User: The target is a DUF7700 domain-containing protein from a Poribacteria bacterium, possibly one domain of it, and the binder is a 90-residue miniprotein.
Target sequence: MANQKHDLVEYPIQDNVRLEAYWRDDAGGRGPAASLYVYDDEIMRFDCFGSDNGHCHFNLRQTRGRRWMYPEGSFQDHIQQSLFDLRTNLNFCLQTHQDERVQEVQIERESLEQAAQQVEAHLLVLADKLQHDIT
Starting binder: SVKEEVKKALKFKKLYVRQFLEEDDDMHPKARKLLRKLYDAIEKAIEIVENKDLSDEENEKIYDSIEKFMIYVFRKMDEIYDEEDEEEEQ

Predicted complex (target, then binder):
């Protein structure tokens, strides 16, 4: 669990469902990140760290903490991939989660899309900020 | 396009499932069998989407079928592990 989220913005989707966009710097890398929370549980996290450090987490019992590592790329590459993976794997993550309350959540597509677009915009601003700090 | 998005999503799911099959040496035999069937189904779905001239609706139905099967498999995996935990507690 990340203990410090920088420039955090929360994007409510519906009761008990929100996206968060922020940047972080820890042992696993540094860069923009996004989290999906349902009932205050982090269901999905995307660490858009760039280089060979980008990855995602589907926080399900069956995954046992395993990460999926993204191919080497820019912050922007990882952000684009993460938003695609969010859209195409959210239903899977909800319906396979061990908590039955999470399994019953139905998220309206338009609400998700609006929040995801806002997340993408914020993450791109953070990527630009972090890229200038490196150079 | 719908075709390209479905291909991309299916390829991610194929590699994601493959990771479990390759990295979990202690996986319950029943869970491994189900994941192998899912992997094979995804591979066939990708072949169909790549090699057939399907409508957007037909491609979406293929994706929906794979997603439903993947949900079924992962729910069964959770049930299999729950049964093991109960047996160990007795």
């Amino acid at each position: 669990m990340a203990n410090q989220k920088h420039d955090l913005v929360e994007y409510p989707i519906q009761d008990n469902v929100r996206l968060e966009a922020y940047w972080r710097d820890d042992a696993g890398g540094r860069g923009p990140a996004a989290s999906l929370y349902v009932y205050d549980d982090e269901i999905m996290r995307f660490d858009c760290f760039g280089s060979d450090n980008g990855h995602c987490h589907f926080n399900l019992r069956q995954t046992r903490g395993r990460r999926w590592m993204y191919p080497e790329g820019s912050f922007q590459d990882h952000i684009q991939q993460s938003l695609f993976d969010l859209r195409t794997n959210l239903n899977f993550c909800l319906q396979t989660h061990q908590d039955e309350r999470v399994q019953e959540v139905q998220i309206e597509r338009e609400s998700l899309e609006q929040a995801a677009q806002q997340v993408e915009a914020h993450l791109l601003v953070l990527a630009d900020k972090l890229q200038h700090d490196i150079t | 396009s719908v075709k390209e998005e479905v291909k991309k999503a299916l390829k991610f799911k194929k590699l994601y499932v493959r990771q479990f099959l390759e990295e979990d040496d202690d996986m319950h035999p029943k869970a491994r069998k189900l994941l192998r069937k899912l992997y094979d189904a995804i591979e066939k779905a990708i072949e169909i989407v790549e090699n057939k001239d399907l409508s957007d609706e037909e491609n979406e139905k293929i994706y929906d079928s794979i997603e439903k099967f993947m949900i079924y498999v992962f729910r069964k995996m959770d049930e299999i592990y729950d049964e093991e935990d109960e047996e160990e507690e007795q």
Where does the binder sit, and what does the site look like?

Model: Binder helices 1 and 3 lie across a mostly helical face of the target. Its greasy centre is Phe58, Trp68, Phe84 and Phe92, and its polar surroundings include Arg66, Asp85, Thr88, Asn89, Asn91 and Gln95. All structures and binding effects discussed here come from a structure prediction model's assessment of the interface; none is measured. The starting binder is the first parent, and only a mutant predicted to be better replaces it.

User: Take Tyr16 to Arg, Arg75 to Glu and Met77 to Glu together. In the binder, Tyr16 packs on the target's Phe58, Trp68 and Phe92, Arg75 hydrogen-bonds to the backbone of Gln95, and Met77 packs on Gln62. What is the verdict?

Model: Detrimental, by prediction, so the parent stays. Arg16 gains a salt bridge with the target's Asp85 and Glu77 gains one with Arg66, but Glu75 has only slight contact with Gln95 and Thr96, and the whole pose shifts. A likely reason is that the new charge pairs don't repay the aromatic packing lost from Phe58 and Phe92.

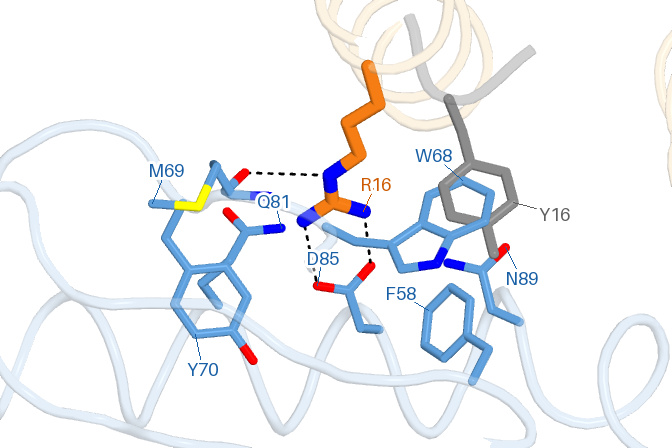
Tyr16 to Arg, with the old side chain in gray, the new one in orange and target residues including Phe58, Trp68 and Asp85 in blue. Each close-up shows one of several predicted models, with close polar atoms joined by dashes; some don't hold up in repeat predictions, and the text doesn't count them.

User: Next, Phe20 to Ser, Ile71 to Tyr and Phe74 to Ile. Phe20 only grazes Gln62, Thr63 and Arg66. Ile71 packs on Phe92, Gln95 and Thr96, and Phe74 packs on Gln62, Phe92 and Thr96. Is this mutant a gain, a loss or neutral?

Model: A large predicted loss, and the parent stays. The model no longer settles on a reliable placement, so no new contacts can be read. Two side chains against Phe92 change size and shape at once, which may disturb the packing there, but the three mutations can't be separated.

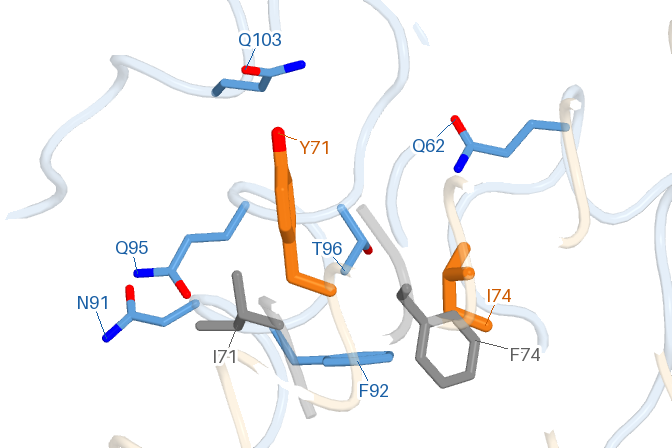
Ile71 to Tyr and Phe74 to Ile, shown near the target's Phe92, Gln95 and Thr96.

User: Now Lys8 to Met, Phe12 to Met and Asp25 to Lys. Lys8 packs on the target's Phe84, Phe12 on Phe58, Trp68, Asp85 and Asn89, and Asp25 has no steady contact. Is it correct to say that this mutant outperforms the parent?

Model: Incorrect; predicted binding is on par, and the parent is kept. Met8 still packs on Phe84, while Met12 now rests on Gln81. Elsewhere, the binder's Tyr16 picks up a hydrogen bond to Asp85 and Glu5 a salt bridge with Arg87. Those gains may offset the contacts lost at position 12.

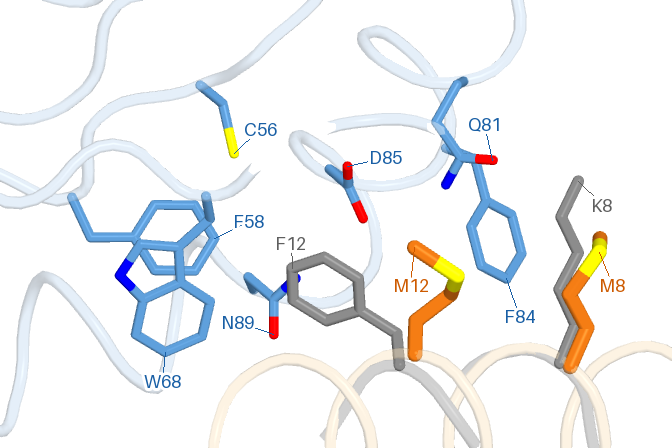
Phe12 to Met and Lys8 to Met, shown with target residues including Phe58, Gln81 and Phe84.

User: Consider Glu5 to Phe, Tyr63 to Gly and Asp82 to Glu. Glu5 packs on Phe84, Tyr63 hydrogen-bonds to the backbone of Thr88, and Asp82 forms a salt bridge with Arg61. Any predicted benefit?

Model: None; it's a predicted liability, and the parent stays. Phe5 reaches Thr88 as well as Phe84, but Gly63 and Glu82 have no steady contact with the target. Lys13 also loses its hydrogen bond to the Thr88 backbone. Glycine has no side chain to replace what Tyr63 offers, which probably contributes.

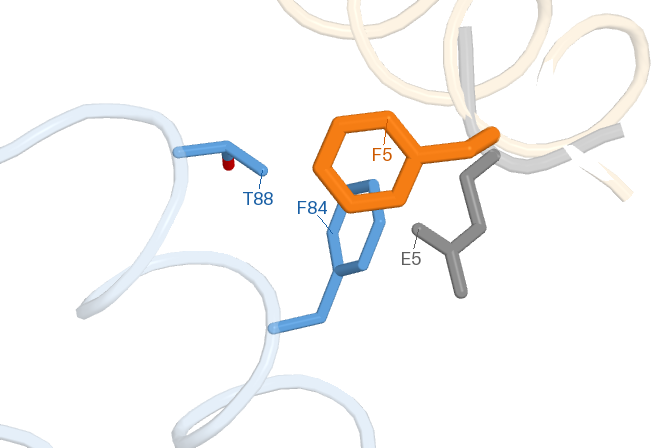
Glu5 to Phe, shown beside the target's Phe84 and Thr88.

User: What about Gln19 to Tyr, Glu23 to Gln and Met77 to Thr? Gln19 packs on Trp68, Glu23 forms a salt bridge with Arg66, and Met77 packs on Gln62. Verdict?

Model: Strongly detrimental, by prediction; the parent is unchanged. Tyr19 packs on both Arg66 and Trp68, yet Gln23 has little more than a passing contact with Arg66, and Thr77 has no steady one. Gln23 is uncharged, so losing the salt bridge may contribute, though the mutant doesn't isolate it.

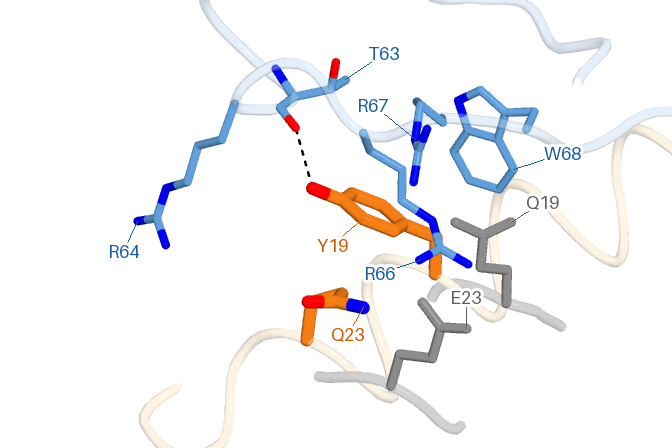
Gln19 to Tyr and Glu23 to Gln, shown around the target's Arg66 and Trp68.

User: Glu5 to Tyr, Glu23 to Asp and Lys52 to Asn come next. Glu5 packs on Phe84, Glu23 pairs with Arg66, and Lys52, in a loop, has no steady contact. How would you label this one?

Model: A predicted gain, and this mutant becomes the parent. Tyr5 packs on both Phe84 and Thr88, Phe12 shifts to Pro71 and Gln81, and Leu15 reaches Pro71. Asp23 has only weak contact with Arg66, and Asn52 has none that lasts. The larger aromatic contact at position 5 may help, but Phe5 makes the same contacts in a losing mutant, so the credit stays open.

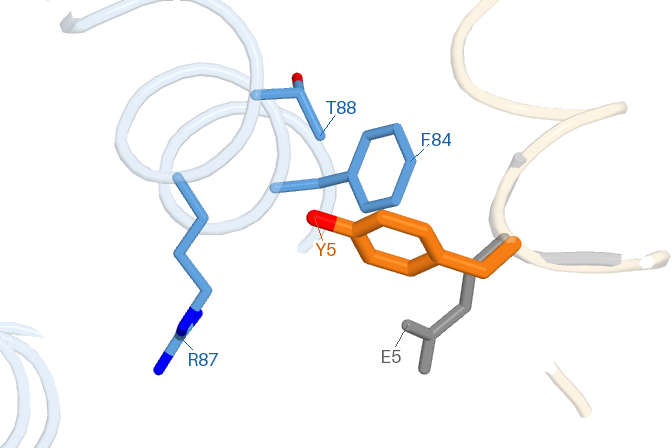
Glu5 to Tyr, shown beside the target's Phe84, Arg87 and Thr88.

User: From this parent, try Tyr5 to Gln, Tyr63 to Asn and Glu67 to Phe. Tyr5 packs on Phe84 and Thr88, Tyr63 hydrogen-bonds to the backbone of Thr88, and Glu67 packs on and hydrogen-bonds to Asn91. Does the mutant outperform the parent?

Model: Incorrect; it is predicted to fall far short, and the parent stays. There is no dependable pose from which to read new contacts. Phe67 cannot replace the side-chain hydrogen bond from Glu67 to Asn91, and Gln5 gives up an aromatic ring; either may matter.

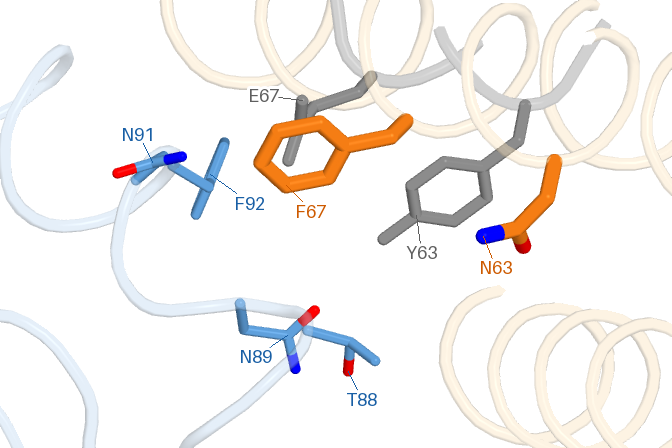
Glu67 to Phe and Tyr63 to Asn, shown with the target's Thr88, Asn91 and Phe92.

User: Then Tyr5 to Val, Tyr16 to Arg and Phe74 to Lys. Tyr5 packs on Phe84 and Thr88. Tyr16 packs on Phe58, Trp68 and Asp85 and hydrogen-bonds to Asp85, while Phe74 packs on Trp68 and Phe92. Any binding benefit?

Model: No, a large predicted penalty, and the parent holds. Val5 keeps Phe84 but not Thr88. Arg16 forms a salt bridge with the target's Asp85 and still packs on Trp68, but loses Phe58. Lys74 touches Phe92 and Thr96. Placing two charged side chains where aromatic ones sat is a plausible cause.

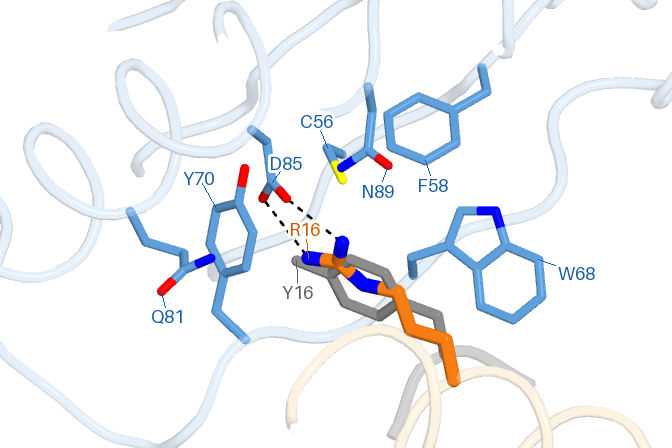
Tyr16 to Arg, shown with target residues including Phe58, Trp68 and Asp85.

User: Ala9 to Tyr, Ile71 to Leu and Arg75 to Tyr: Ala9 packs on Phe84 and Thr88, Ile71 on Phe92, Gln95 and Thr96, and Arg75 hydrogen-bonds to Gln95, both backbone and side chain. What's the verdict?

Model: Highly detrimental, as predicted, so the parent stays. The binder's placement becomes unreliable, leaving no new contacts to interpret. Tyrosine is far bulkier than alanine and may not fit at position 9, but the other two mutations could be just as responsible.

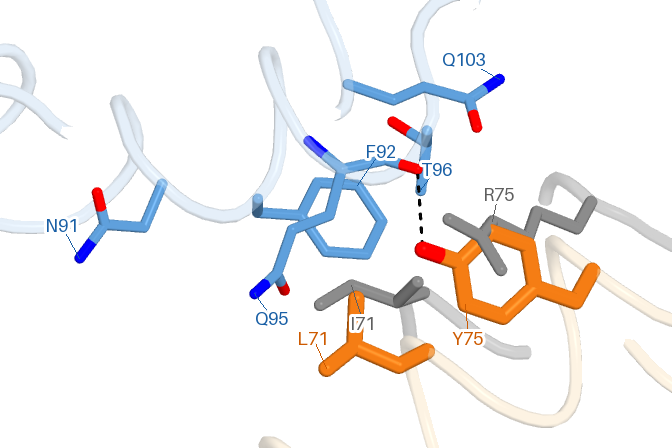
Ile71 to Leu and Arg75 to Tyr, shown near the target's Phe92, Gln95 and Thr96.

User: Tyr16 to His, Glu67 to Leu and Ile71 to Gly alter three contact positions. Tyr16 serves Phe58, Trp68 and Asp85, Glu67 holds Asn91, and Ile71 covers Phe92, Gln95 and Thr96. Gain, loss or neutral?

Model: Loss, and a large one by prediction; the parent is kept. Once again the model finds no trustworthy pose. Gly71 removes a greasy side chain and Leu67 removes a hydrogen-bonding one, so lost contacts on helix 3 are a reasonable suspicion, with the share of each unknown.

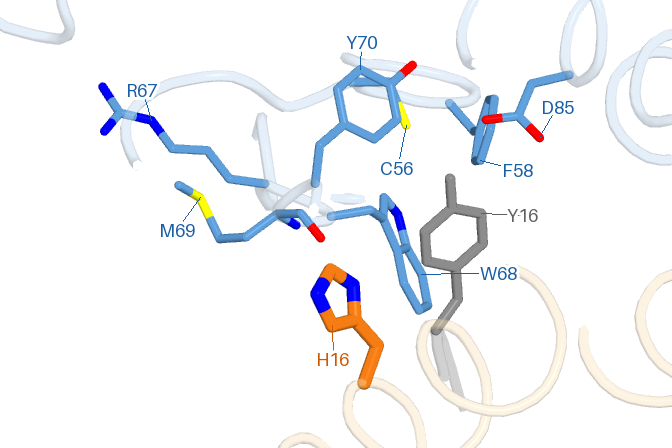
Tyr16 to His, shown with target residues including Phe58, Trp68 and Asp85.

User: Now Phe20 to His, Tyr63 to Phe and Met70 to Gln. Phe20 packs on Arg66 and Trp68, Tyr63 hydrogen-bonds to the Thr88 backbone, and Met70 packs on Phe92. Is it correct that this mutant outperforms the parent?

Model: Correct; it is predicted to bind better, and it becomes the new parent. His20 keeps Arg66 but drops Trp68, Phe63 swaps the hydrogen bond for packing on Thr88, and Gln70 still packs on Phe92. Phe74 loses Trp68. These contacts don't explain the improvement, and no single mutation can claim it.

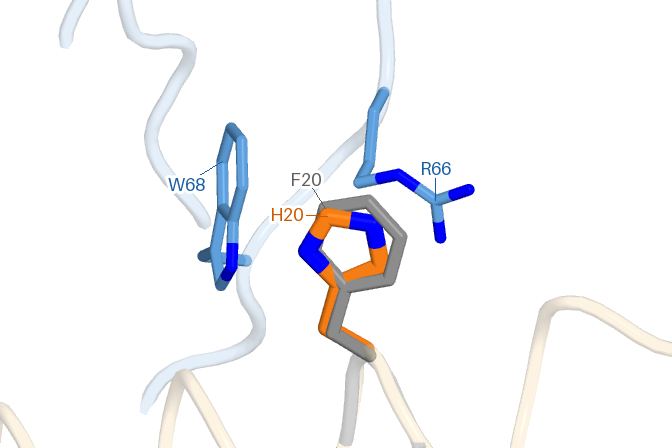
Phe20 to His, shown beside the target's Arg66 and Trp68.

User: On this parent, take Ala9 to Glu, Tyr16 to Glu and Phe74 to Tyr. Ala9 packs on Phe84 and Thr88, and Phe74 on Phe92. Tyr16 packs on Phe58, Trp68 and Asp85, its side chain hydrogen-bonds to Asp85, and its backbone hydrogen-bonds to Trp68. Any benefit?

Model: None; the predicted harm is large, and the parent stays. The pose is too uncertain to yield contacts. Glu16 would put a negative charge near the target's Asp85, where repulsion is likely, and Glu9 would put another near Phe84.

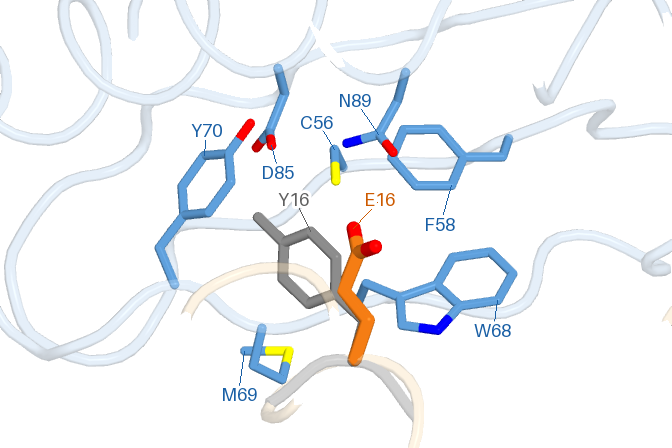
Tyr16 to Glu, laid onto the earlier design's pose near the target's Phe58, Trp68 and Asp85.

User: And Tyr16 to Val, Gln19 to Tyr and Phe74 to Val? Tyr16 makes the contacts just described, Gln19 packs on Met69 and hydrogen-bonds to its backbone, and Phe74 packs on Phe92. Verdict?

Model: Severely detrimental, by prediction, with no change of parent. No credible placement remains to show new contacts. Valine is smaller than tyrosine or phenylalanine and has no ring, so the aromatic surface probably loses cover at two positions.

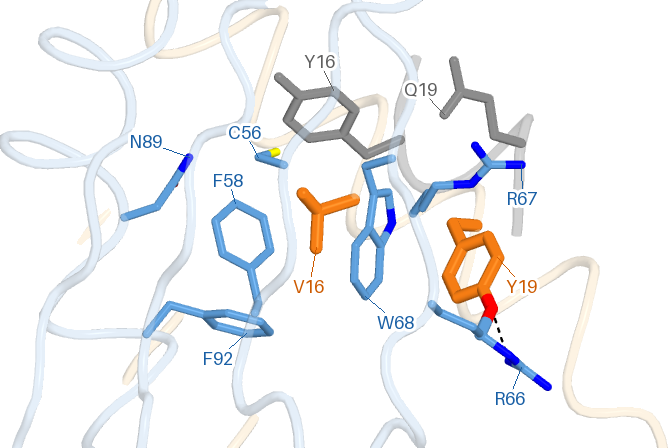
Tyr16 to Val and Gln19 to Tyr, shown with target residues including Phe58, Arg66 and Trp68.

User: Leu15 to Tyr, Gln70 to Glu and Asp78 to Ala look gentler. Leu15 packs on Pro71, Gln70 on Phe92, and Asp78 makes only fleeting contact with Gln62, Thr96 and Gln98. How do you label the mutant?

Model: Neutral, by prediction, so the parent stays. Tyr15 still packs on Pro71 and Glu70 on Phe92, while Ala78 has no steady contact. His20 gains a hydrogen bond to Arg66, and the binder's own Asp85 a salt bridge with Arg64, but Lys13 and Phe63 lose contacts with Thr88. The gains and losses may roughly cancel.

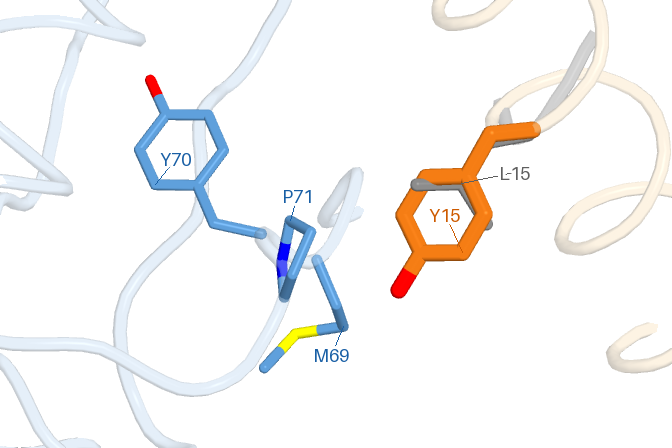
Leu15 to Tyr, shown beside the target's Met69, Tyr70 and Pro71.

User: Leu15 to Phe, Tyr16 to Phe and Asp78 to Ser: Leu15 packs on Pro71, Tyr16 combines packing with its hydrogen bond to Asp85, and Asp78 contributes little. Does this outperform the parent?

Model: Incorrect; it is predicted to underperform, and the parent remains. Phe15 keeps Pro71, and Phe16 packs on Cys56, Phe58, Trp68, Tyr70 and Asp85. Even so, the Asp85 hydrogen bond is gone, as phenylalanine has no hydroxyl, and that may outweigh the wider packing. Ser78 has no steady contact, and Lys13 and Phe63 again lose contacts with Thr88.

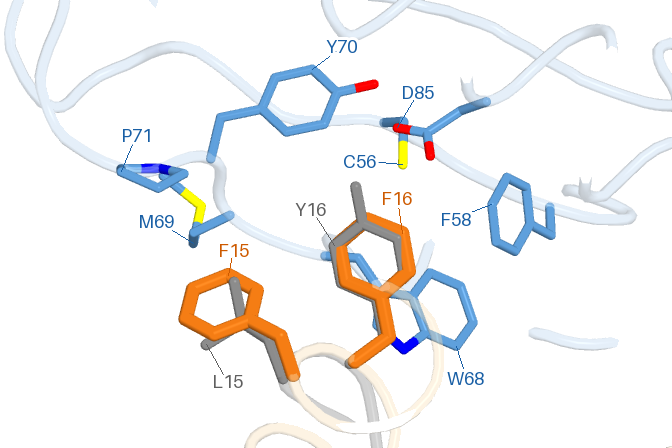
Tyr16 to Phe and Leu15 to Phe, shown with target residues including Phe58, Trp68, Pro71 and Asp85.

User: What if Tyr16 to Phe comes with Ala9 to Met and Arg75 to Tyr instead? Ala9 packs on Phe84 and Thr88, Tyr16 has the contacts already given, and Arg75 hydrogen-bonds to Gln95. Any benefit predicted?

Model: No, a large predicted loss, and the parent stays. This time the pose itself is in doubt, so new contacts can't be read. Met9 is much larger than alanine and may crowd the surface at Phe84, though Tyr75 and Phe16 could also contribute.

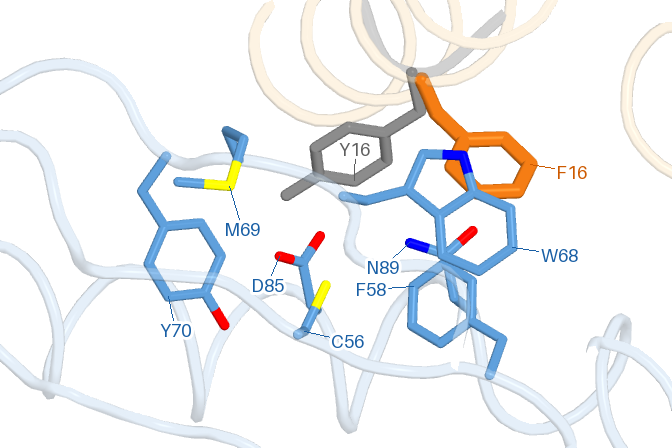
Tyr16 to Phe, laid onto the earlier design's pose near the target's Phe58, Trp68 and Asp85.

User: Leu15 to Thr, Gln19 to Leu and Gln70 to Ala: Leu15 packs on Pro71, Gln19 packs on Met69 and hydrogen-bonds to its backbone, and Gln70 packs on Phe92. Verdict?

Model: Very detrimental, by prediction; the parent is retained. Thr15 moves from Pro71 to Trp68, Leu19 packs on Arg66 and Trp68, and Ala70 still touches Phe92. Phe12 turns back to Phe58, Trp68 and Asp85. Leucine's side chain can't hydrogen-bond to the Met69 backbone, which may be part of the cost.

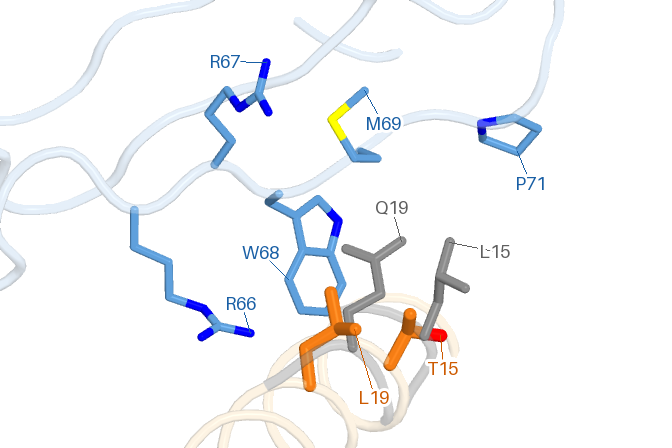
Gln19 to Leu and Leu15 to Thr, shown with target residues including Arg66, Trp68, Met69 and Pro71.

User: Lys13 to His, Gln19 to Arg and Arg75 to His all affect hydrogen bonds: Lys13 to Asn89 and the Thr88 backbone, Gln19 to the Met69 backbone, Arg75 to Gln95. Gain, loss or neutral?

Model: A large predicted loss, leaving the parent in place. The model offers no firm pose. Histidine is shorter than lysine or arginine and may not reach the same partners, while Arg19 brings positive charge towards a stretch containing Arg66 and Arg67.

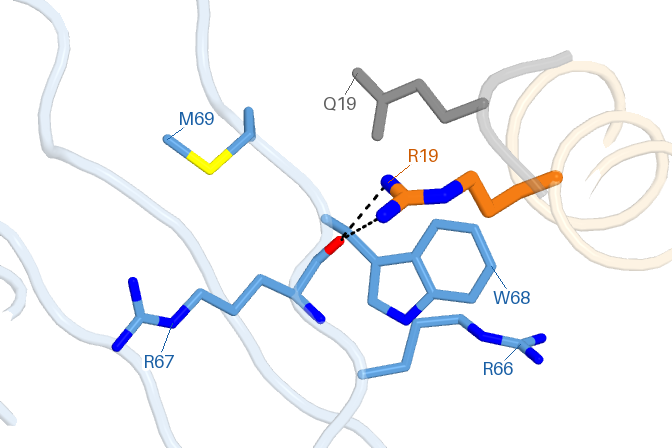
Gln19 to Arg, shown with the target's Arg66, Arg67, Trp68 and Met69.

User: Ala9 to Lys, Phe74 to Leu and Arg75 to Gln: Ala9 packs on Phe84 and Thr88, Phe74 on Phe92, and Arg75 hydrogen-bonds to Gln95. Is the mutant better than the parent?

Model: Incorrect; it is predicted to be far worse, and the parent stands. No solid pose emerges, so the new contacts are unknown. Lys9 puts a long, charged side chain where a small one faces Phe84, and Leu74 lacks an aromatic ring; both are possible causes.

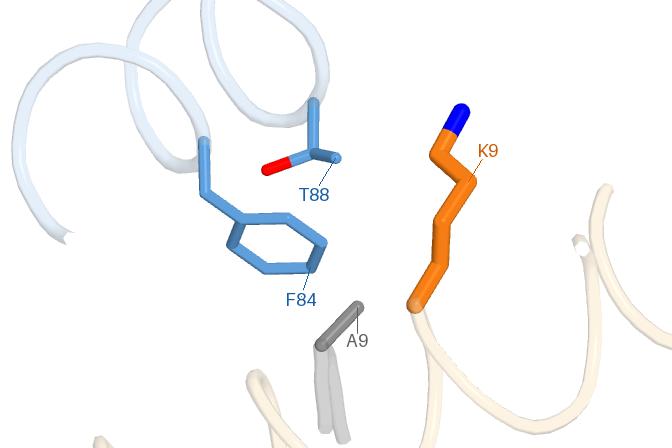
Ala9 to Lys, shown beside the target's Phe84 and Thr88.

User: Which design is the overall best, then?

Model: It is the parent formed with His20, Phe63 and Gln70, which also carries Tyr5, Asp23 and Asn52. It is predicted to bind better than the starting binder, with a confident modelled interface.
Final binder: SVKEYVKKALKFKKLYVRQHLEDDDDMHPKARKLLRKLYDAIEKAIEIVENNDLSDEENEKIFDSIEKFQIYVFRKMDEIYDEEDEEEEQ

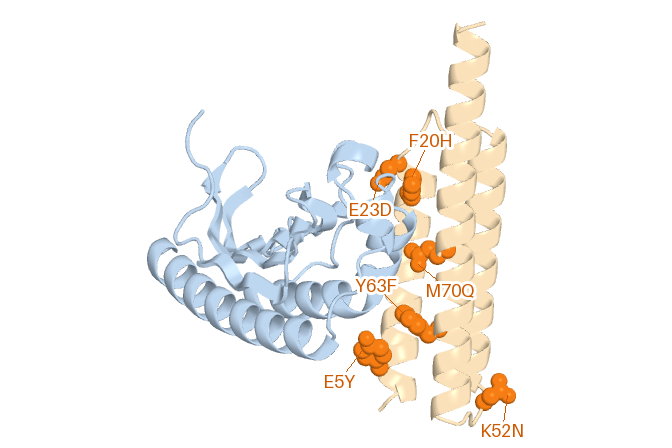
The whole final complex, with the target in pale blue, the binder in pale orange and the side chains that differ from the start as orange spheres.

User: What does this target want from a binder?

Model: The predictions favor an aromatic, hydrogen-bonding side chain at binder position 16, set against Phe58, Trp68 and Asp85. Arg, His, Glu, Val and Phe there all appear only in losing mutants. At position 9, small Ala suits Phe84 and Thr88; every larger replacement comes with a large loss. On helix 3, Ile71 and Phe74 cover Phe92, and no substitute for either appears in a mutant that holds its own.

Polar anchors matter too. Keeping Gln19 at the Met69 backbone, Glu67 at Asn91, Arg75 at Gln95 and Lys13 at Thr88 and Asn89 is the safer course, since mutants changing them all lose.

Other positions are more forgiving. Tyr fits position 5 in a winning combination, whereas Phe, Val and Gln there occur in losing ones. Position 63 accepts Phe, but not evidently Gly or Asn. Position 70 accepts Gln or Glu, and position 15 tolerates Leu or Tyr against Pro71.

The main things to avoid are charge in the aromatic centre, bulk at position 9 and trading a hydrogen bond for grease alone at position 16. Because the mutations come in threes, these are patterns across mutants, not proven effects of single residues.